Editing a helical minibinder against an NlpC/P60 protein

The target was an NlpC/P60 domain-containing protein, possibly just one domain of it, from unclassified Gammaproteobacteria. Its site combined a helical patch, neighboring strands and several loops.

Target sequence: MRMRDSAGLAGILTTLLLAAGCADTPARDPRGHGASVPEPALRAPIADLALAMVGVPYRYGGSDPDEGFDCSGLVYYTYTSNGYAVPRTSRAQFAVARPIPLAEAAAGDLVFFKDEAKLSHVGIYLGDGRFVHAPSSGGTVRVAKLDAPYYQEHLVAVGRLLP

Starting binder, 69 residues: MLTFEEVAKKLDKYADEFKKLGNIKERFDLAYKLYKENKEIFEKAVGLDADEAVDALLDYFYEKIKEAQ

This is the structural model for those sequences.
Amino acid sequence: MRMRDSAGLAGILTTLLLAAGCADTPARDPRGHGASVPEPALRAPIADLALAMVGVPYRYGGSDPDEGFDCSGLVYYTYTSNGYAVPRTSRAQFAVARPIPLAEAAAGDLVFFKDEAKLSHVGIYLGDGRFVHAPSSGGTVRVAKLDAPYYQEHLVAVGRLLP
Amino acid sequence: MLTFEEVAKKLDKYADEFKKLGNIKERFDLAYKLYKENKEIFEKAVGLDADEAVDALLDYFYEKIKEAQ
């Protein structure tokens, strides 16, 4: 009892042309990585994506690199692109974020700022005393230093969006 | 080469406007406006790009507000 050597070379030939790119897999399974909260190690990709957006113009109400960003739109884009479900506005982002002492802040955490006594602005912490934000209609997504006097005096909180 | 302070002093007339603006985005807009109106000076004479100049202007005007109190 042996031998079945009827290998279809014709089938291999057609599959060979398509299979030459067999490592080319679009990994997006619709059922993969739903709205479940990512592990803390996944917050570094938030900071990396925020840095990649540096130079994108500010746009009021914008949340996409093709149209531009406002401050909370940058947070929305970077987090949703990495599998987090997050609110669209800075006030809603602040309301759901867990307060973090500045000394414990890590890359991907949010920095919230106030005007006078009202929360008005948000950025993405880089873990090294810098943050990325979309400042205003006159500017672009940019890096700034959190220890600058203006930002220190207007900082309300560092917030962590829960896994 | 000019220092940032030498250039910023010529903009002191905007300190009251900065104080009255009351929100961070309008303050950014003022600082970007002042940078753009003085772009060659900030970039070529002082050596600051847009982002550096805007943040320096925010700090400069904020110190002006604090001194007035």

Structures and outcomes alike were computed, with every verdict on binding resting on a predicted score for the interface rather than a measurement. Each variant was built from the running best, initially the starting binder, and compared with it. Edited residues are always the binder's, and the residues they touch are the target's.

The first variant combined F28Y, Y32E and D51R. Phe28 had nestled among the target's His121, His133, Pro135, Ser136 and Tyr151. Tyr32 lay against Pro135, Gly138 and Gly139 and hydrogen-bonded to Arg142, which also formed a salt bridge with binder Asp51. The variant scored far below the start, with no reliable pose. Placing arginine opposite Arg142 may have caused repulsion, though either aromatic edit could have contributed.

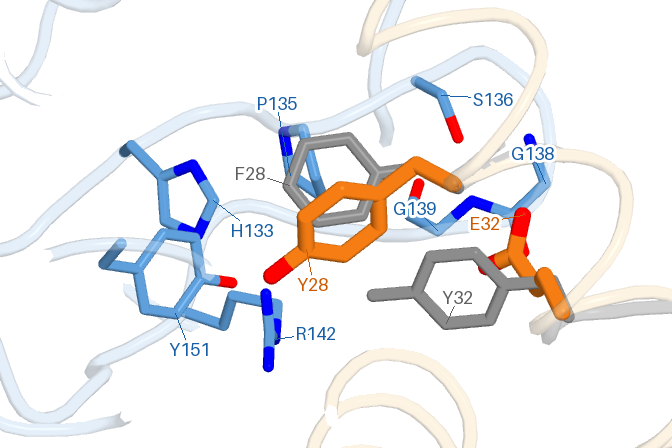
F28Y and Y32E overlaid on the earlier pose near target His133, Pro135 and Arg142, with old side chains gray, new ones orange and target residues blue. The close-ups each come from a single predicted structure, whose polar contacts are dashed; the description keeps to bonds found in a majority of the models.

Next came F18Q, D55Y and L58F. Phe18 and Leu58 both leaned on target Tyr150, while Asp55 paired with Arg142 and hydrogen-bonded to Tyr151. This also scored far below the start, and the binder could not be placed confidently. Losing a salt bridge while adding bulky rings was a plausible cause.

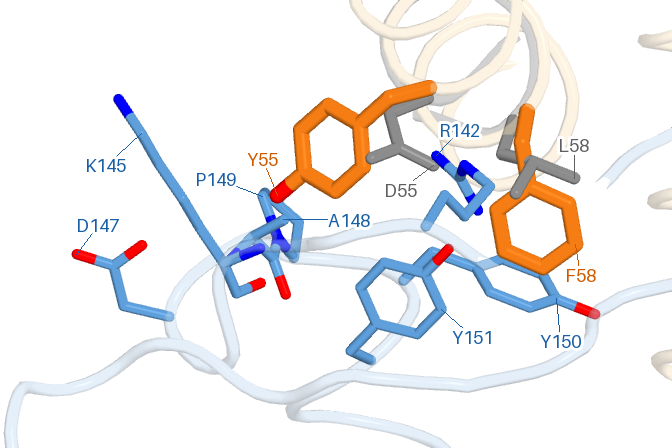
D55Y and L58F overlaid on the earlier pose near target Arg142, Tyr150 and Tyr151.

N23S and K36Q changed a loop residue resting on target Asp115 and a lysine hydrogen-bonded to the Gly138 backbone. The pair scored below the start. Its pose was uncertain, leaving no contacts to explain the drop.

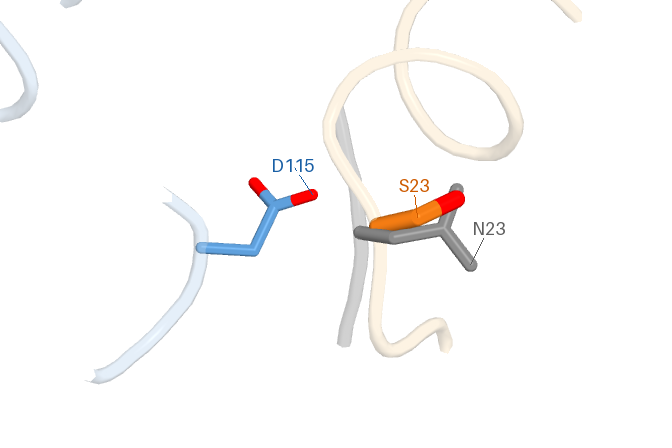
N23S beside target Asp115.

Another variant carried D29N, Y32E and E63D. Asp29 had hydrogen-bonded to the target's Ser136, Ser137 and Gly138, Tyr32 covered the same loop, and Glu63 grazed Pro149. The score fell below the start, again without a dependable pose. Altering two of that loop's partners together may have loosened the hold on it.

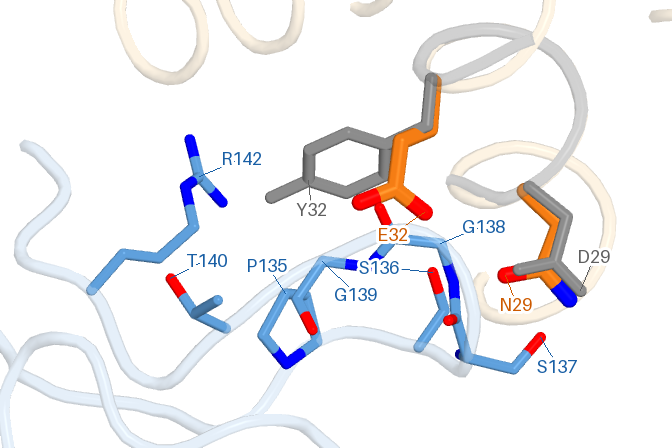
Y32E and D29N overlaid on the earlier pose along the target's Pro135 to Thr140 stretch and Arg142.

N23S was then joined by R27Q and D59S. Asn23 had touched target Asp115, Arg27 packed and hydrogen-bonded against Tyr150, and Asp59 met Pro149 and the Tyr150 backbone. The variant scored above the start and became the running best. Gln27 and Ser59 preserved the hydrogen bonds, while Ser23 only brushed Asp115. Binder Ile24 gained target His154 and Phe28 gained Tyr150, although Tyr62 lost some packing. Smaller neutral residues perhaps suited the surroundings of Tyr150, but no edit could be credited individually.

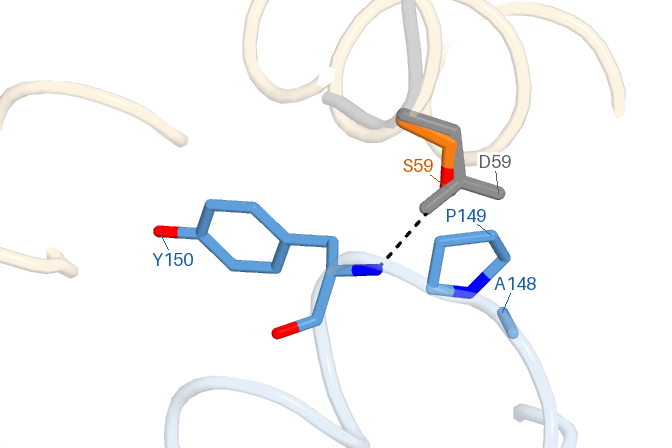
D59S near target Ala148, Pro149 and Tyr150.

I41E and E63L replaced an isoleucine with no lasting target contact and the glutamate skimming Pro149. They scored far below the running best and gave no trustworthy pose. A charge in place of hydrophobic Ile41 might have disturbed the binder's own fold.

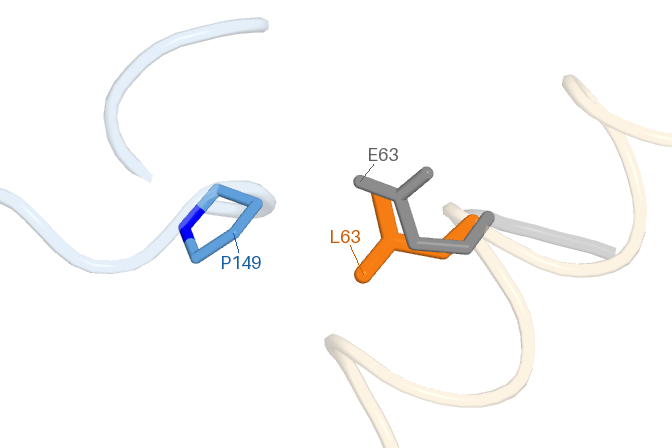
E63L overlaid on the earlier pose beside target Pro149.

With F18M and D29L, the changes fell on a ring touching target Tyr150 and the aspartate bonded to the serine-glycine loop. The result scored below the running best. Met18 made no consistent contact, and Leu29 merely rested on Ser137. Leucine's side chain cannot hydrogen-bond, so lost polar contacts and lost packing were both likely costs.

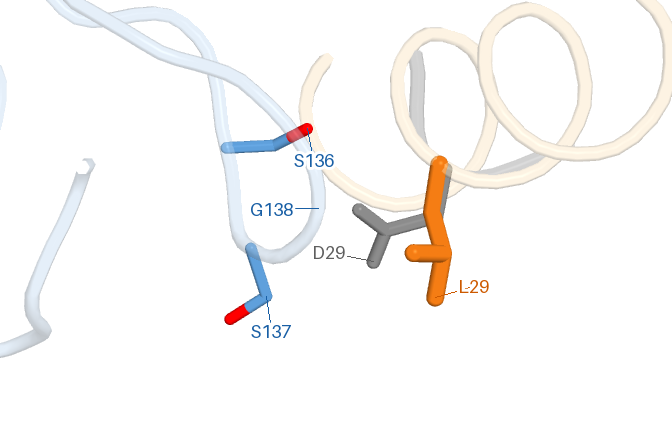
D29L beside target Ser136, Ser137 and Gly138.

F28T, D51M and L58W followed. Phe28 had sat among the target's histidines, tyrosines and Pro135, Asp51 lay against Arg142, and Leu58 against Tyr150. Together they scored far below the running best, with no credible placement. Threonine probably left the pocket underfilled, and tryptophan may have crowded its edge.

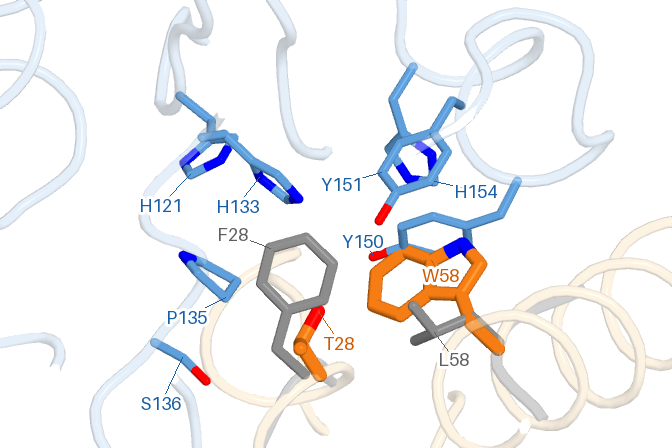
F28T and L58W overlaid on the earlier pose among target His121, His133, Tyr150 and Tyr151.

The next set was S23I, Q27V and Y62H. Ser23 had hardly reached target Asp115, Gln27 hydrogen-bonded to Tyr150, and Tyr62 touched Pro149 and hydrogen-bonded to Glu153. Its score landed far below the running best, and the pose was unresolved. Valine could not supply glutamine's hydrogen bond, and histidine may have been too short to stand in for tyrosine.

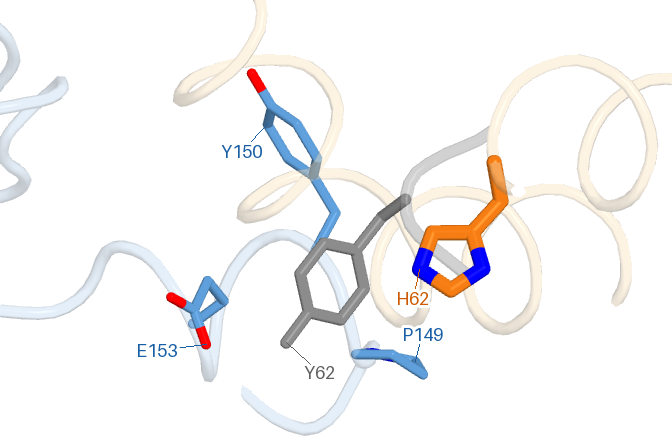
Y62H overlaid on the earlier pose near target Pro149, Tyr150 and Glu153.

Y32M, K36Q and V54F came together. Tyr32 had spanned the target's Pro135, Gly138, Gly139 and Arg142, Lys36 bonded to the Gly138 backbone, and Val54 scarcely met Arg142. This variant scored above the running best and replaced it. Met32 retained only Gly139, Gln36 kept the backbone bond, and Phe54 reached Pro135 and Arg142. Binder Asp29 lost its bonds to the serine side chains, while Lys25 gained one to target Ser137. Proline packs well against aromatic rings, so Phe54 may have taken over part of the old tyrosine's role.

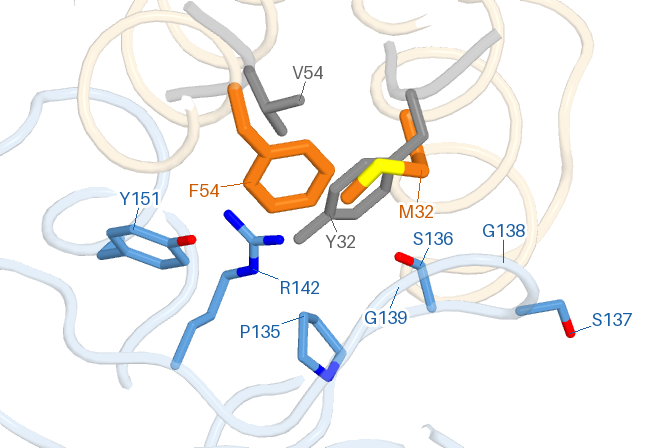
Y32M and V54F near target Pro135, Gly139 and Arg142.

E26K accompanied E63L in the next variant. Glu26 had no regular partner on the target, and Glu63 was at the fringe of Pro149. Scoring above the running best, the pair was carried forward. Leu63 now packed against Pro149, Lys26 made no stable contact, and binder Lys25 lost its bond to Ser137. Leucine plausibly suited the nonpolar proline ring, though the charge reversal may also have helped. The result pointed to I41E as the likelier problem in the earlier pairing with E63L.

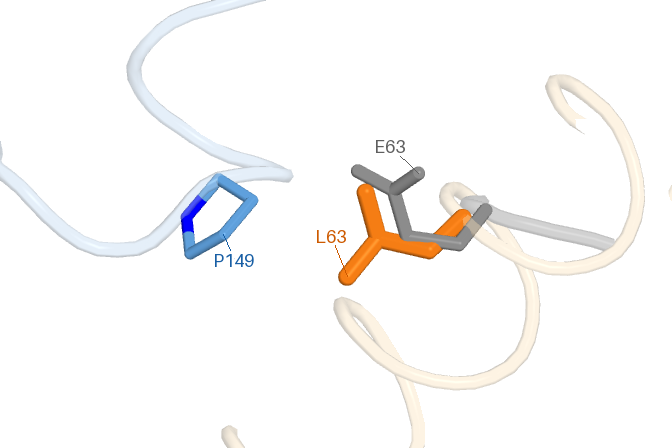
E63L beside target Pro149.

Of the residues changed by K10I, K25G and D49T, only Lys25 had consistently touched the target, at Tyr58. The trio scored below the running best. None of the replacements made a lasting contact, and binder Ile24 lost its backbone hydrogen bond to target Asp115, a possible reason for the decline.

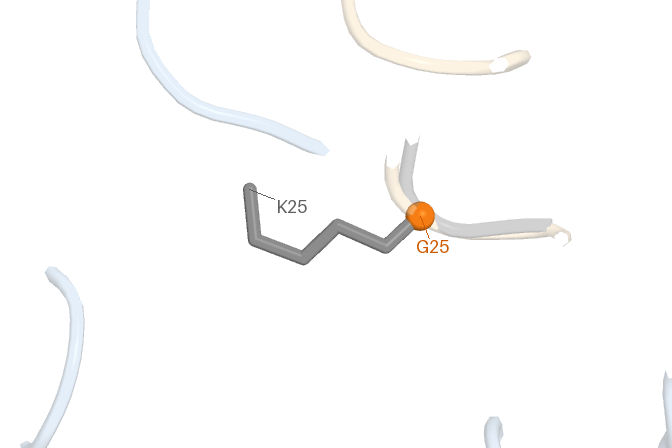
K25G, with the old binder overlaid on the new pose and no target residue near enough to draw.

K25G was also paired with E43D, changing the lysine on target Tyr58 and a glutamate outside the interface. This scored about level with the running best, which stayed in place. Neither new residue held on to the target. The Tyr58 contact therefore seemed dispensable, making K10I or D49T the likelier source of the preceding drop.

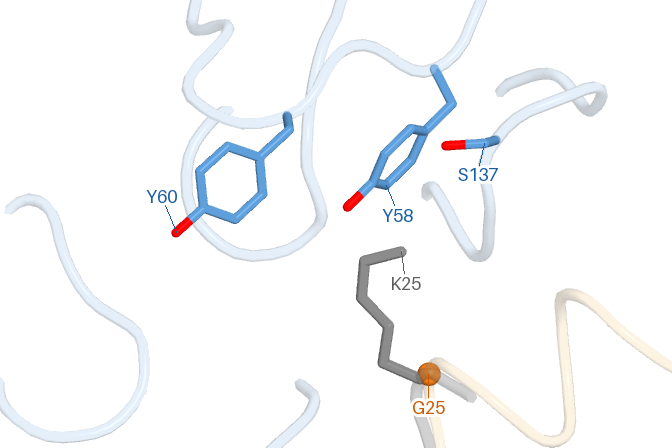
K25G near target Tyr58, Tyr60 and Ser137.

K19D and E43D altered two helical residues that lacked steady target partners. They scored below the running best. Neither aspartate gained a partner, so contacts offered no explanation. Since E43D had just been tolerated, suspicion fell on K19D, perhaps through its reversed charge or aspartate's poor fit to helices.

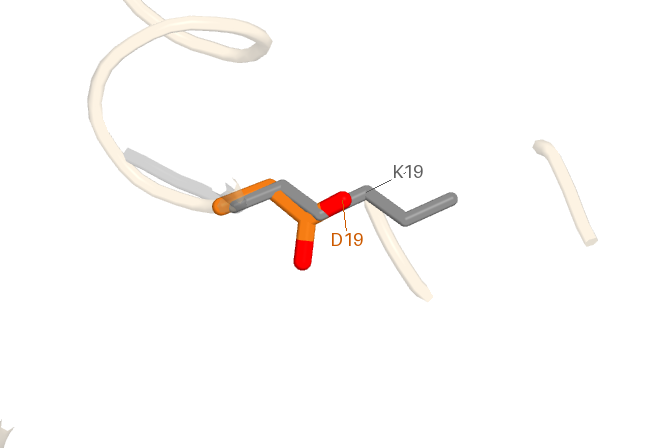
K19D, with no target residue close enough to show.

F28V and L58F changed the ring enclosed by the target's His121, His133, Pro135, Tyr150 and Tyr151, and the leucine on Tyr150. The variant scored far below the running best and had no convincing pose. Each edit echoed earlier losses, suggesting that these positions needed a close fit, although neither was tested alone.

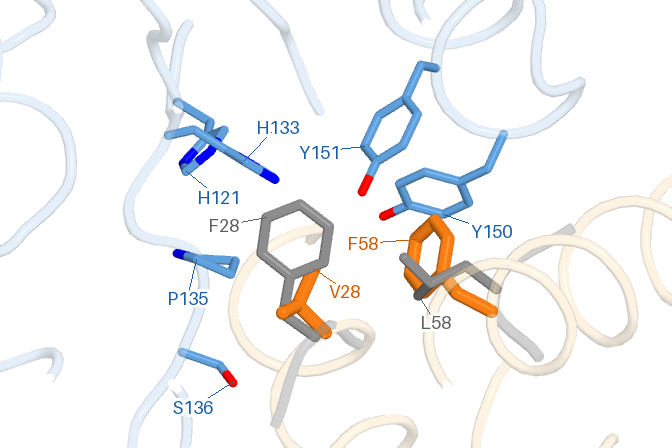
F28V and L58F overlaid on the earlier pose near target His121, His133 and Tyr150.

F18V, K25A and F54Y replaced residues touching target Tyr150, Tyr58 and Pro135, respectively. The combination scored far below the running best. Val18 and Ala25 made no sustained contact, while Tyr54 touched Pro135 and Arg142. With glycine already tolerated at binder position 25, the likelier causes were the lost ring at 18 or the added hydroxyl at 54.

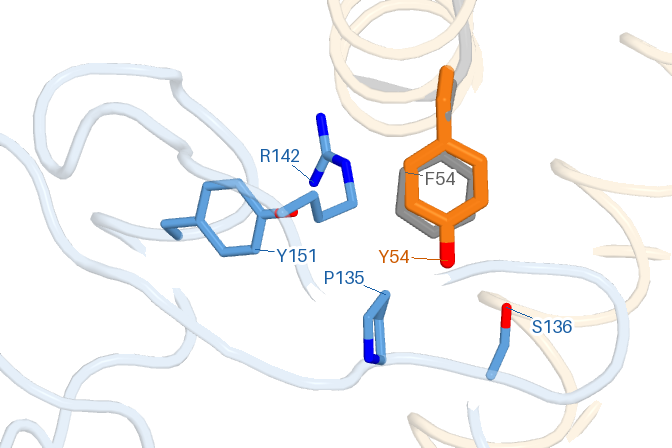
F54Y near target Pro135, Ser136, Arg142 and Tyr151.

The best design overall carried N23S, E26K, R27Q, Y32M, K36Q, V54F, D59S and E63L. It scored far above the start, with a confidently predicted interface.

Final sequence: MLTFEEVAKKLDKYADEFKKLGSIKKQFDLAMKLYQENKEIFEKAVGLDADEAFDALLSYFYLKIKEAQ

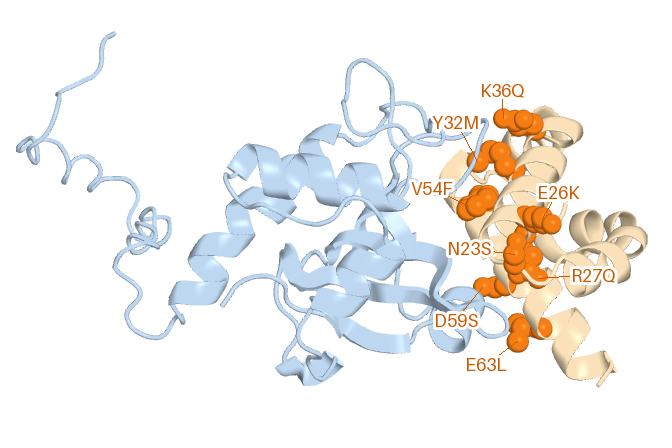
The final complex, with the target pale blue, the binder pale orange and side chains that differ from the start as orange spheres.

For this target, the predictions favored hydrophobic packing bordered by hydrogen bonds, though the edits came in groups and each position's preference remained an inference. Binder Phe28 filled the histidine and tyrosine pocket, with Ile24 nearby on target Phe113, His121 and Asp115. Phe18 and Leu58 lay on target Tyr150, Phe54 on Pro135, Met32 on Gly139 and Leu63 on Pro149.

On the polar side, the predictions favored neutral Gln27 and Ser59 for target Tyr150, Asp29 and Gln36 for the backbone of the serine-glycine loop, and Tyr62 for Glu153. Acidic Asp51 and Asp55 complemented the target's Arg142. They disfavored variants that replaced binder Phe18 or Phe28, enlarged Leu58, removed the aspartates at 29, 51 or 55, or put a charge at Ile41.